Nanobody variants against a MIP18 family-like protein

The surface this nanobody covers is mostly loops, with a few helical residues, on a bacterial MIP18 family-like domain-containing protein. It mixes hydrophobic side chains, glutamates and exposed backbone, and takes in the C-terminal end of the sequence shown. Every structure and binding change here is a computer prediction, not an experimental observation.

The target: MTPTSEEPLEGTPLIKPSTTDHPLYEKVVEACRTVYDPEIPVNIYDLGLVYTIEISPENDAKIIMTLTAPGCPVAGEMPGWVQDAVACVGGLRDVDVEMTFDPQWGMDMMSDEARLELGFM

The starting nanobody: EVQLVESGGGLVQPGRSLTLSCAASGFTVEDYYMGWYRQAPGKQRELVAAIRDDRIHYADSVKGRFTISRDNAKNSIYLQMNSLRPEDTALYYCAALDFSYGLRFYWGQGTQVTVSS

Predicted structure:
């Protein structure tokens, strides 16, 4: 837990709050729900791989995401799949997808729907 | 090294039964979340049934008709499919979920079940 994100140091938040009140937010979420890891039968959004959806007033989208494991074979490909899916949302200007492994993904990040679809509940 | 081999699929008439088998090697089925998934043409792969410890889960569409079971001595899981319907037609996959380093699925090659008059 960081005491402040703005010390003369460099503490930008690792994960920024999502822009949930932006008019395109829900459409970007739905675009993320179309993206799958080929090995996992749950979309990446319900799996908890999308940490942040930030949409500026100029309609530039920035998505911060992770993978279920750092050595995933699709690590180089998946940001591109997300970018392509989100770019199809009408009204967006730019789409940037950034990968992070901090925090590391864990099972507690899955939605209840994802847990149900995988038979955990 | 991890291997899952499904068998028991085939062509059957509606209302009939089939038993699918999945033999595992390279790990112990007792220690893993194991499940049956299916994929019909043009659809996403979906959960049919899962088993871990004493806990069993079924998709709503198969409850009361399908039964998953585990035989630890044979390192295998099974799916008994009764009262088959045309909408059960799909490629059926055995799966093992590994949580050691994130989430990893191990899949078999699949066995085809076709329910048709």
């Amino acid at each position: 837990m960081t005491p402040t994100s703005e010390e003369p140091l460099e503490g930008t938040p690792l994960i920024k709050p999502s822009t949930t009140d932006h008019p395109l937010y829900e459409k970007v979420v739905e675009a993320c729900r179309t993206v799958y890891d080929p090995e996992i039968p749950v979309n990446i959004y319900d799996l908890g791989l999308v940490y942040t959806i930030e949409i500026s007033p100029e309609n530039d989208a920035k998505i911060i995401m992770t993978l279920t494991a750092p050595g995933c074979p699709v690590a180089g490909e998946m940001p591109g799949w997300v970018q392509d899916a989100v770019a199809c949302v009408g009204g967006l200007r730019d789409v940037d997808v950034e990968m992070t492994f901090d925090p590391q993904w864990g099972m507690d990040m899955m939605s209840d729907e994802a847990r149900l679809e995988l038979g955990f509940m | 090294e991890v291997q899952l081999v499904e068998s028991g699929g085939g062509l059957v008439q509606p209302g009939r039964s089939l038993t699918l088998s999945c033999a595992a090697s390279g790990f112990t089925v007792e220690d893993y979340y194991m499940g049956w998934y299916r994929q019909a043409p043009g659809k996403q792969r979906e959960l049919v049934a899962a088993i871990r410890d004493d806990r069993i889960h079924y998709a709503d569409s198969v409850k009361g008709r399908f039964t998953i079971s585990r035989d630890n001595a044979k390192n295998s899981i099974y799916l008994q499919m009764n009262s088959l319907r045309p909408e059960d037609t799909a490629l059926y996959y055995c799966a093992a979920l590994d949580f050691s380093y994130g989430l990893r699925f191990y899949w078999g090659q699949g066995t085809q079940v076709t329910v048709s008059s």

Residues are numbered sequentially along each chain, not by an antibody scheme. Each variant is a mutation of the binder, made on the running best and kept only if it ranks higher.

R104H changes an arginine in CDR3, the third binding loop, that has no consistent contact with the target. This variant is likely on par with the running best, so the starting design stays. Histidine finds no steady partner either, which may be why the swap matters little.

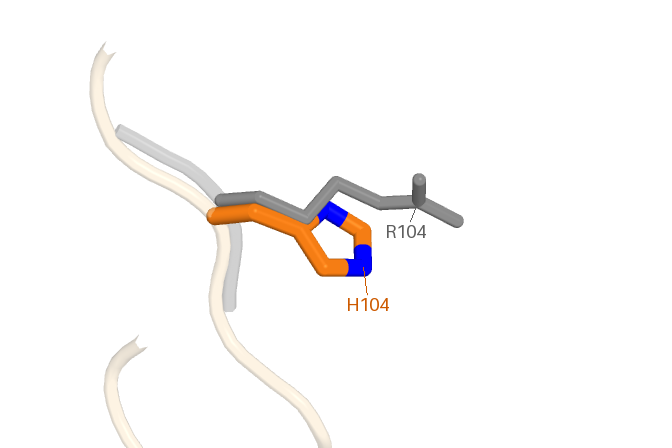
R104H, with the old side chain in gray and the new in orange; target residues, blue in close-ups, are too distant to be drawn here. In every panel, a dashed line is a polar contact in that particular model; the text goes by what most predictions agree on, which may be fewer bonds.

L103T alters a CDR3 leucine that rests against the target's Ile40, Thr68 and Trp105 and hydrogen-bonds to Thr68 through its backbone. Its predicted affinity comes out behind the running best. The variant cannot be placed reliably on the target, but threonine is probably too short and polar for this largely hydrophobic patch.

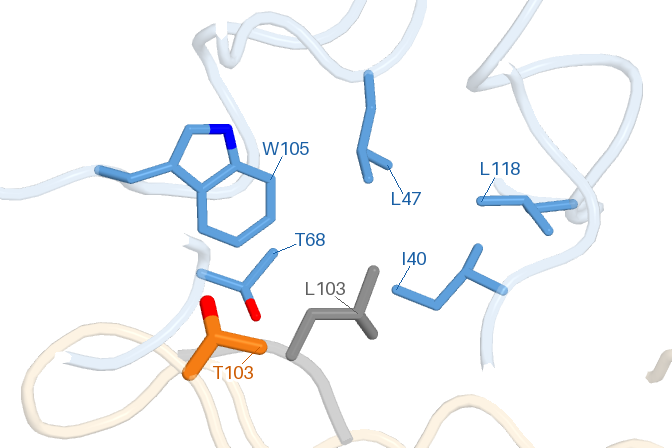
L103T, shown with target residues including Ile40, Thr68 and Trp105.

F105W enlarges a CDR3 ring that lies against the target's Ile40, Pro41 and Leu118. With this mutation, binding is expected to be poorer. No dependable structure emerges, though a plausible reading is that tryptophan is too bulky for the space.

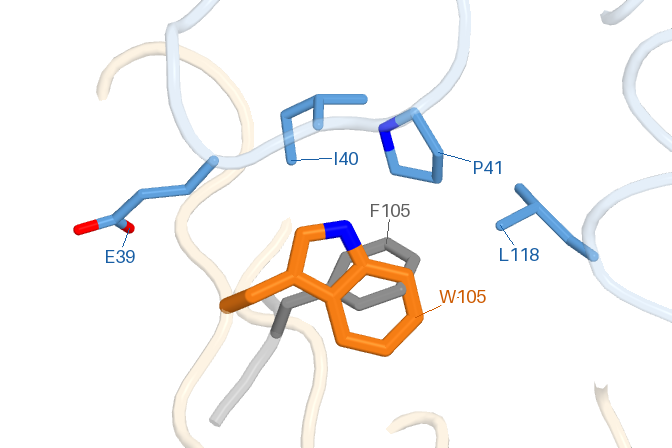
F105W beside the target's Glu39, Ile40, Pro41 and Leu118.

L97V shortens a CDR3 side chain that touches the target's Phe120. Here, predicted binding improves, and Val97 joins the running best. Valine still meets Phe120, and the changes lie elsewhere. The binder's Tyr33 and Tyr37 gain hydrogen bonds to the target backbone at Gly119 and Leu118 respectively, and its Leu103 trades packing against Thr68 for Met107. Binder Leu47 loses target Leu118, and binder His57 loses its bond to the target's Met121 backbone. The smaller residue may let the whole nanobody settle differently.

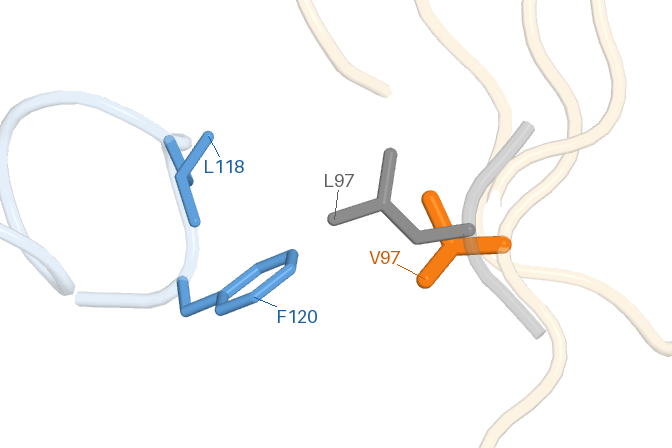
L97V beside the target's Leu118 and Phe120.

G102A adds a methyl group to a CDR3 glycine that only grazes the target's Thr68 and Trp105. It is predicted to underperform the running best by a wide margin, and its position on the target is uncertain. The loop may need a backbone shape that glycine adopts more easily than other residues.

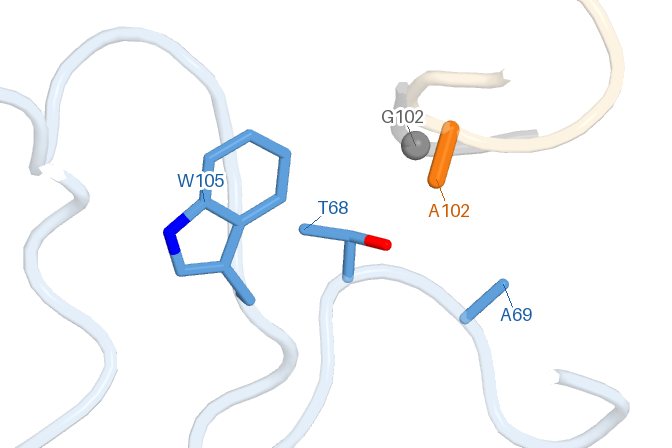
G102A near the target's Thr68, Ala69 and Trp105.

R104F removes an arginine that, in the current running best, forms a salt bridge with the target's Glu39 and leans on Ala69. The result is likely a poorer binder. Its contacts cannot be modelled with confidence, but phenylalanine has no charge to offer the glutamate, which could account for the drop.

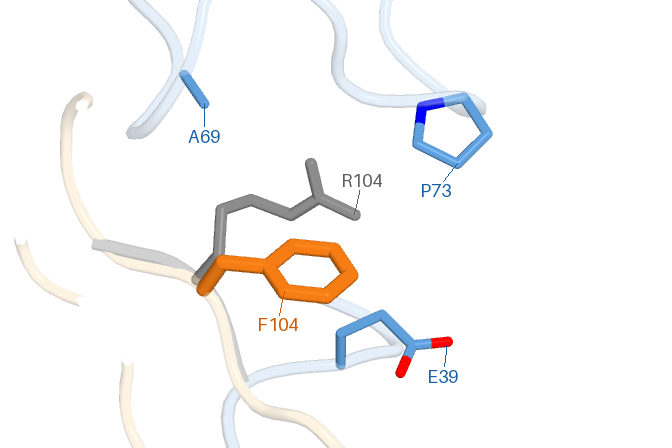
R104F with the target's Glu39, Ala69 and Pro73.

L103S replaces a leucine that now contacts the target's Ile40, Trp105, Met107 and Phe120, with its backbone hydrogen-bonded to Thr68. Computed affinity comes out far behind the running best, with no trustworthy bound structure. Like threonine, serine presumably leaves the hydrophobic patch unfilled, and it has even less carbon to bury.

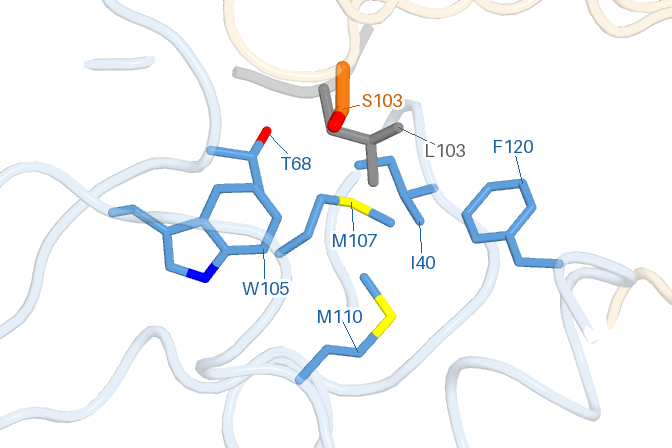
L103S laid onto the earlier design's pose, among the target's Ile40, Thr68, Trp105, Met107 and Phe120.

F105H puts a smaller, more polar ring where phenylalanine now meets the target's Ile40 and Phe120. With histidine there, binding is likely to be poorer. The nanobody adopts a different pose, in which His105 merely brushes the target's Glu39. This suggests that the nonpolar ring helps hold the binder in position.

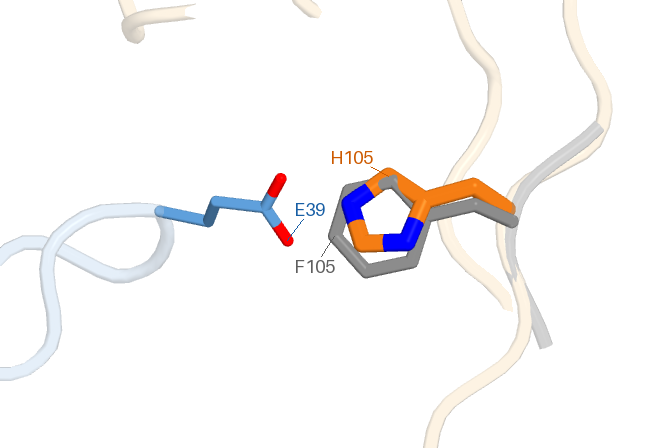
F105H near the target's Glu39, with the old binder laid onto the new pose.

H57N changes a CDR2 histidine that sits against the target's Gly119. The takeaway is that modelled binding improves, so Asn57 is carried forward with Val97. Asparagine keeps that contact and hydrogen-bonds to the target backbone at Gly119 and Met121. Binder Tyr33 adds a bond to the target's Phe120 backbone, and binder Leu47 reaches target Leu118 and Gly119, although binder Tyr37 loses target Pro41. A compact amide, able to donate and accept hydrogen bonds, seems well suited to this exposed main chain.

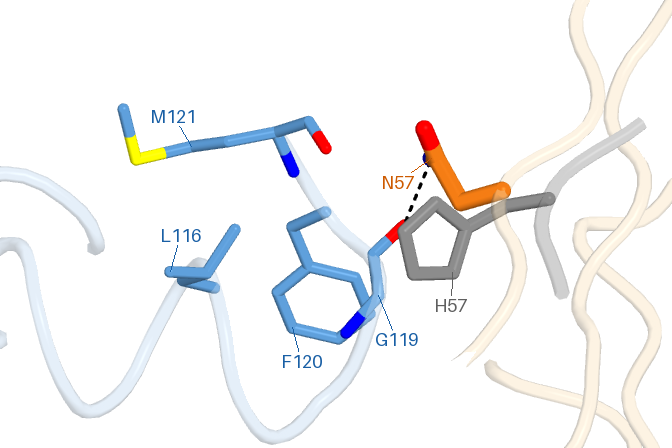
H57N beside the target's Leu116, Gly119, Phe120 and Met121.

N57D turns that amide, bonded to the target's Gly119 and Met121, into a similarly shaped carboxylate. In the predictions, it underperforms the running best. Aspartate hardly reaches Gly119, and the binder's Leu47 loses target Leu118 and Gly119. A likely reason is that charged aspartate cannot donate a hydrogen bond to a backbone carbonyl.

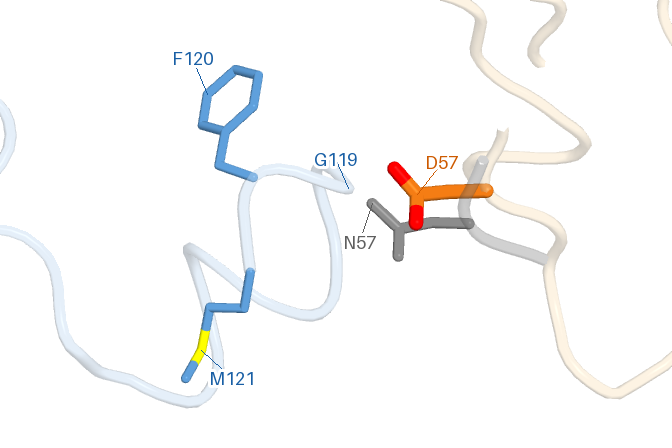
N57D beside the target's Gly119, Phe120 and Met121.

R104H returns, this time replacing an arginine that contacts the target's Ala69 and Glu39 and forms a salt bridge with the latter. It is likely a poorer binder than the running best. Histidine makes a hydrogen bond to Glu39 instead, while binder Phe105 picks up target Leu118. The same mutation was about neutral earlier, probably because there was then no salt bridge to lose.

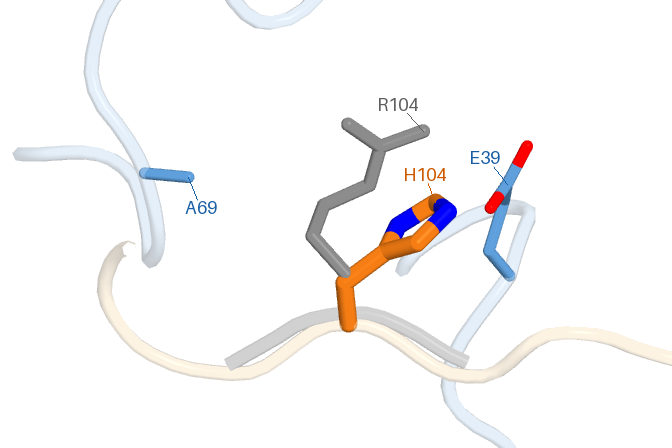
R104H with the target's Glu39 and Ala69.

V97I adds a carbon to the valine touching the target's Phe120. Set against the running best, its predicted affinity falls behind. Isoleucine still touches Phe120, and the binder's Tyr37 and Phe105 gain target Pro41. However, binder Leu47 loses target Leu118 and Gly119, and binder Arg104 stops packing against target Glu39. With leucine also ranking below valine, extra bulk here appears to shift the surrounding interface unfavorably.

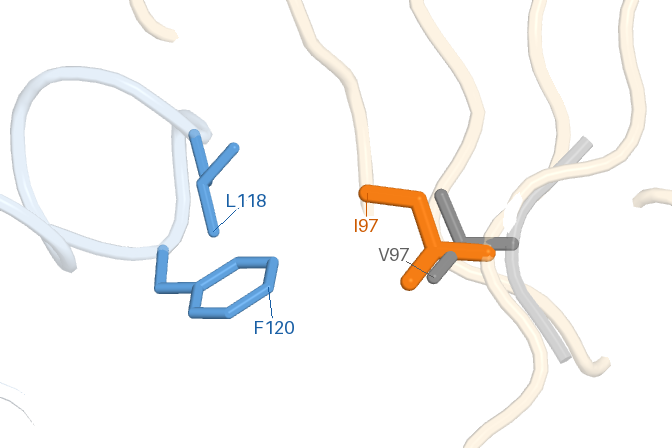
V97I beside the target's Leu118 and Phe120.

F105T swaps the ring lying against the target's Ile40 and Phe120 for a small, polar side chain. If it is made, binding is expected to be much poorer. No convincing pose is found, and threonine probably cannot span the hydrophobic surface that phenylalanine covers.

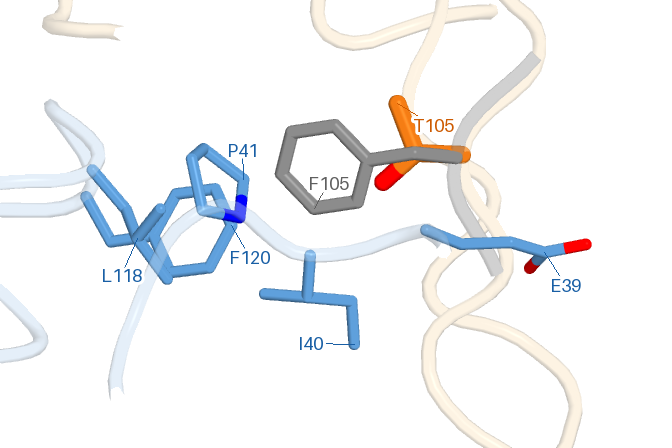
F105T laid onto the earlier design's pose, with the target's Glu39, Ile40, Pro41, Leu118 and Phe120.

G102P puts rigid proline in place of the glycine skimming the target's Thr68 and Trp105. Predicted binding deteriorates sharply. Proline touches the target's Ala69, but binder Leu103 loses its backbone hydrogen bonds to Thr68, and binder Arg104 loses its packing against target Glu39. Together with the alanine result, this suggests that glycine matters for how it lets its neighbors sit.

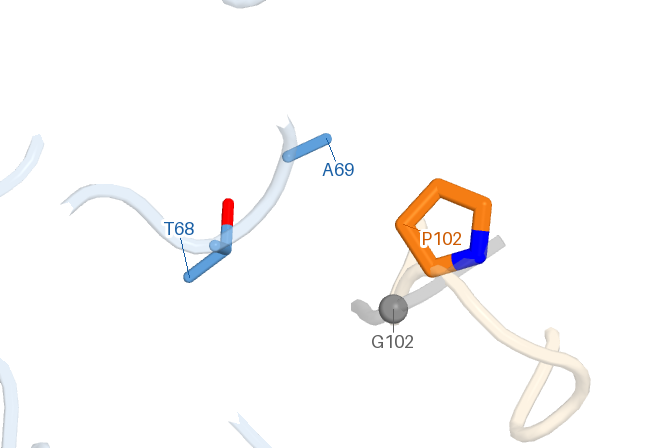
G102P near the target's Thr68 and Ala69.

Y33M replaces a CDR1 tyrosine that lies against the target's Gly119 and Phe120 and hydrogen-bonds to their backbone. The variant is predicted to outperform the running best, and Met33 is kept. Methionine gives up the hydrogen bonds but retains the packing, while binder Phe105 gains target Glu39 and Leu118. A flexible side chain may allow a closer fit, though the contacts alone do not show why that outweighs the lost bonds.

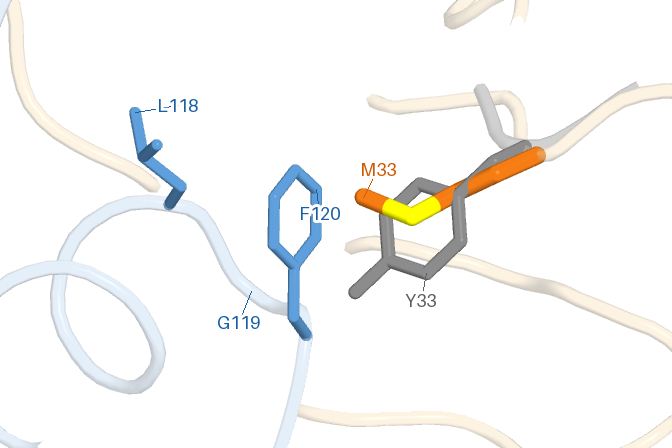
Y33M beside the target's Leu118, Gly119 and Phe120.

F105T is tried again, with the phenylalanine now touching the target's Glu39, Ile40, Leu118 and Phe120. This is likely a far poorer binder than the running best. Again there is no reliable structure, and Met33 apparently cannot make up for the missing ring.

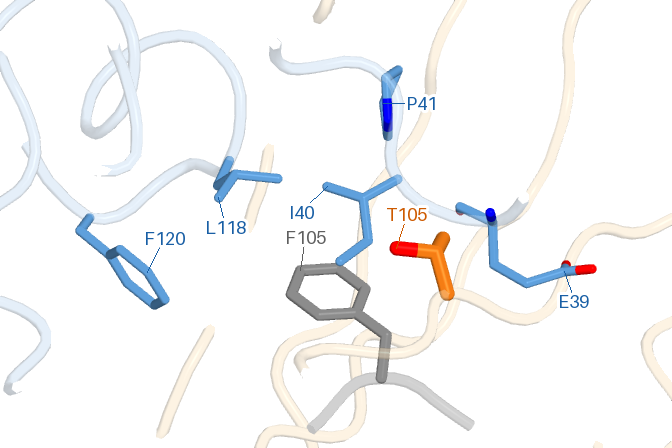
F105T among the target's Glu39, Ile40, Pro41, Leu118 and Phe120.

The best design overall carries Y33M, H57N and L97V. Its predicted binding is far better than that of the start, and its interface is modelled with moderate confidence.

Its sequence: EVQLVESGGGLVQPGRSLTLSCAASGFTVEDYMMGWYRQAPGKQRELVAAIRDDRINYADSVKGRFTISRDNAKNSIYLQMNSLRPEDTALYYCAAVDFSYGLRFYWGQGTQVTVSS

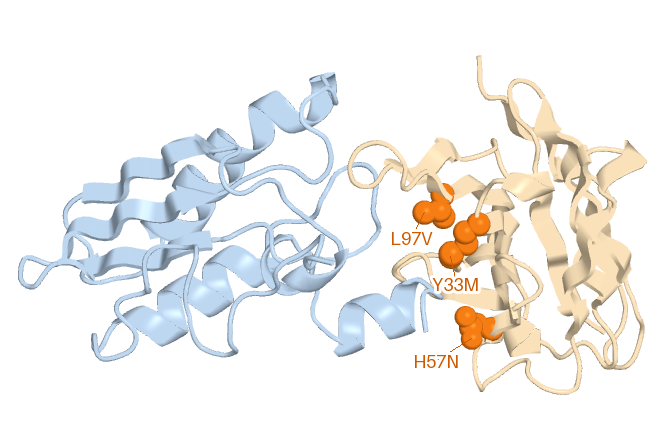
The whole final complex, with the target in pale blue, the binder in pale orange, and Y33M, H57N and L97V as orange spheres.

Against this target, the predictions favor a hydrophobic CDR3 with closely fitted side chains. The binder's Leu103 covers target Ile40, Trp105, Met107 and Phe120 while its backbone bonds to Thr68, and the binder's Phe105 covers target Glu39, Ile40, Leu118 and Phe120. Beside them, glycine is favored at 102, and arginine at 104 once it can pair with the target's Glu39.

Around the target's Gly119 and Phe120, the preferred binder residues are a small valine at 97, a flexible methionine at 33 and a neutral, hydrogen-bonding asparagine at 57. The binder's Phe99 and its framework residues Tyr37, Gln44, Leu47 and Trp107 complete the interface, but no variant tests them. The predictions argue against small polar residues at 103 or 105, a larger or more polar ring at 105, alanine or proline at 102, extra bulk at 97, aspartate at 57, and giving up the salt bridge at 104.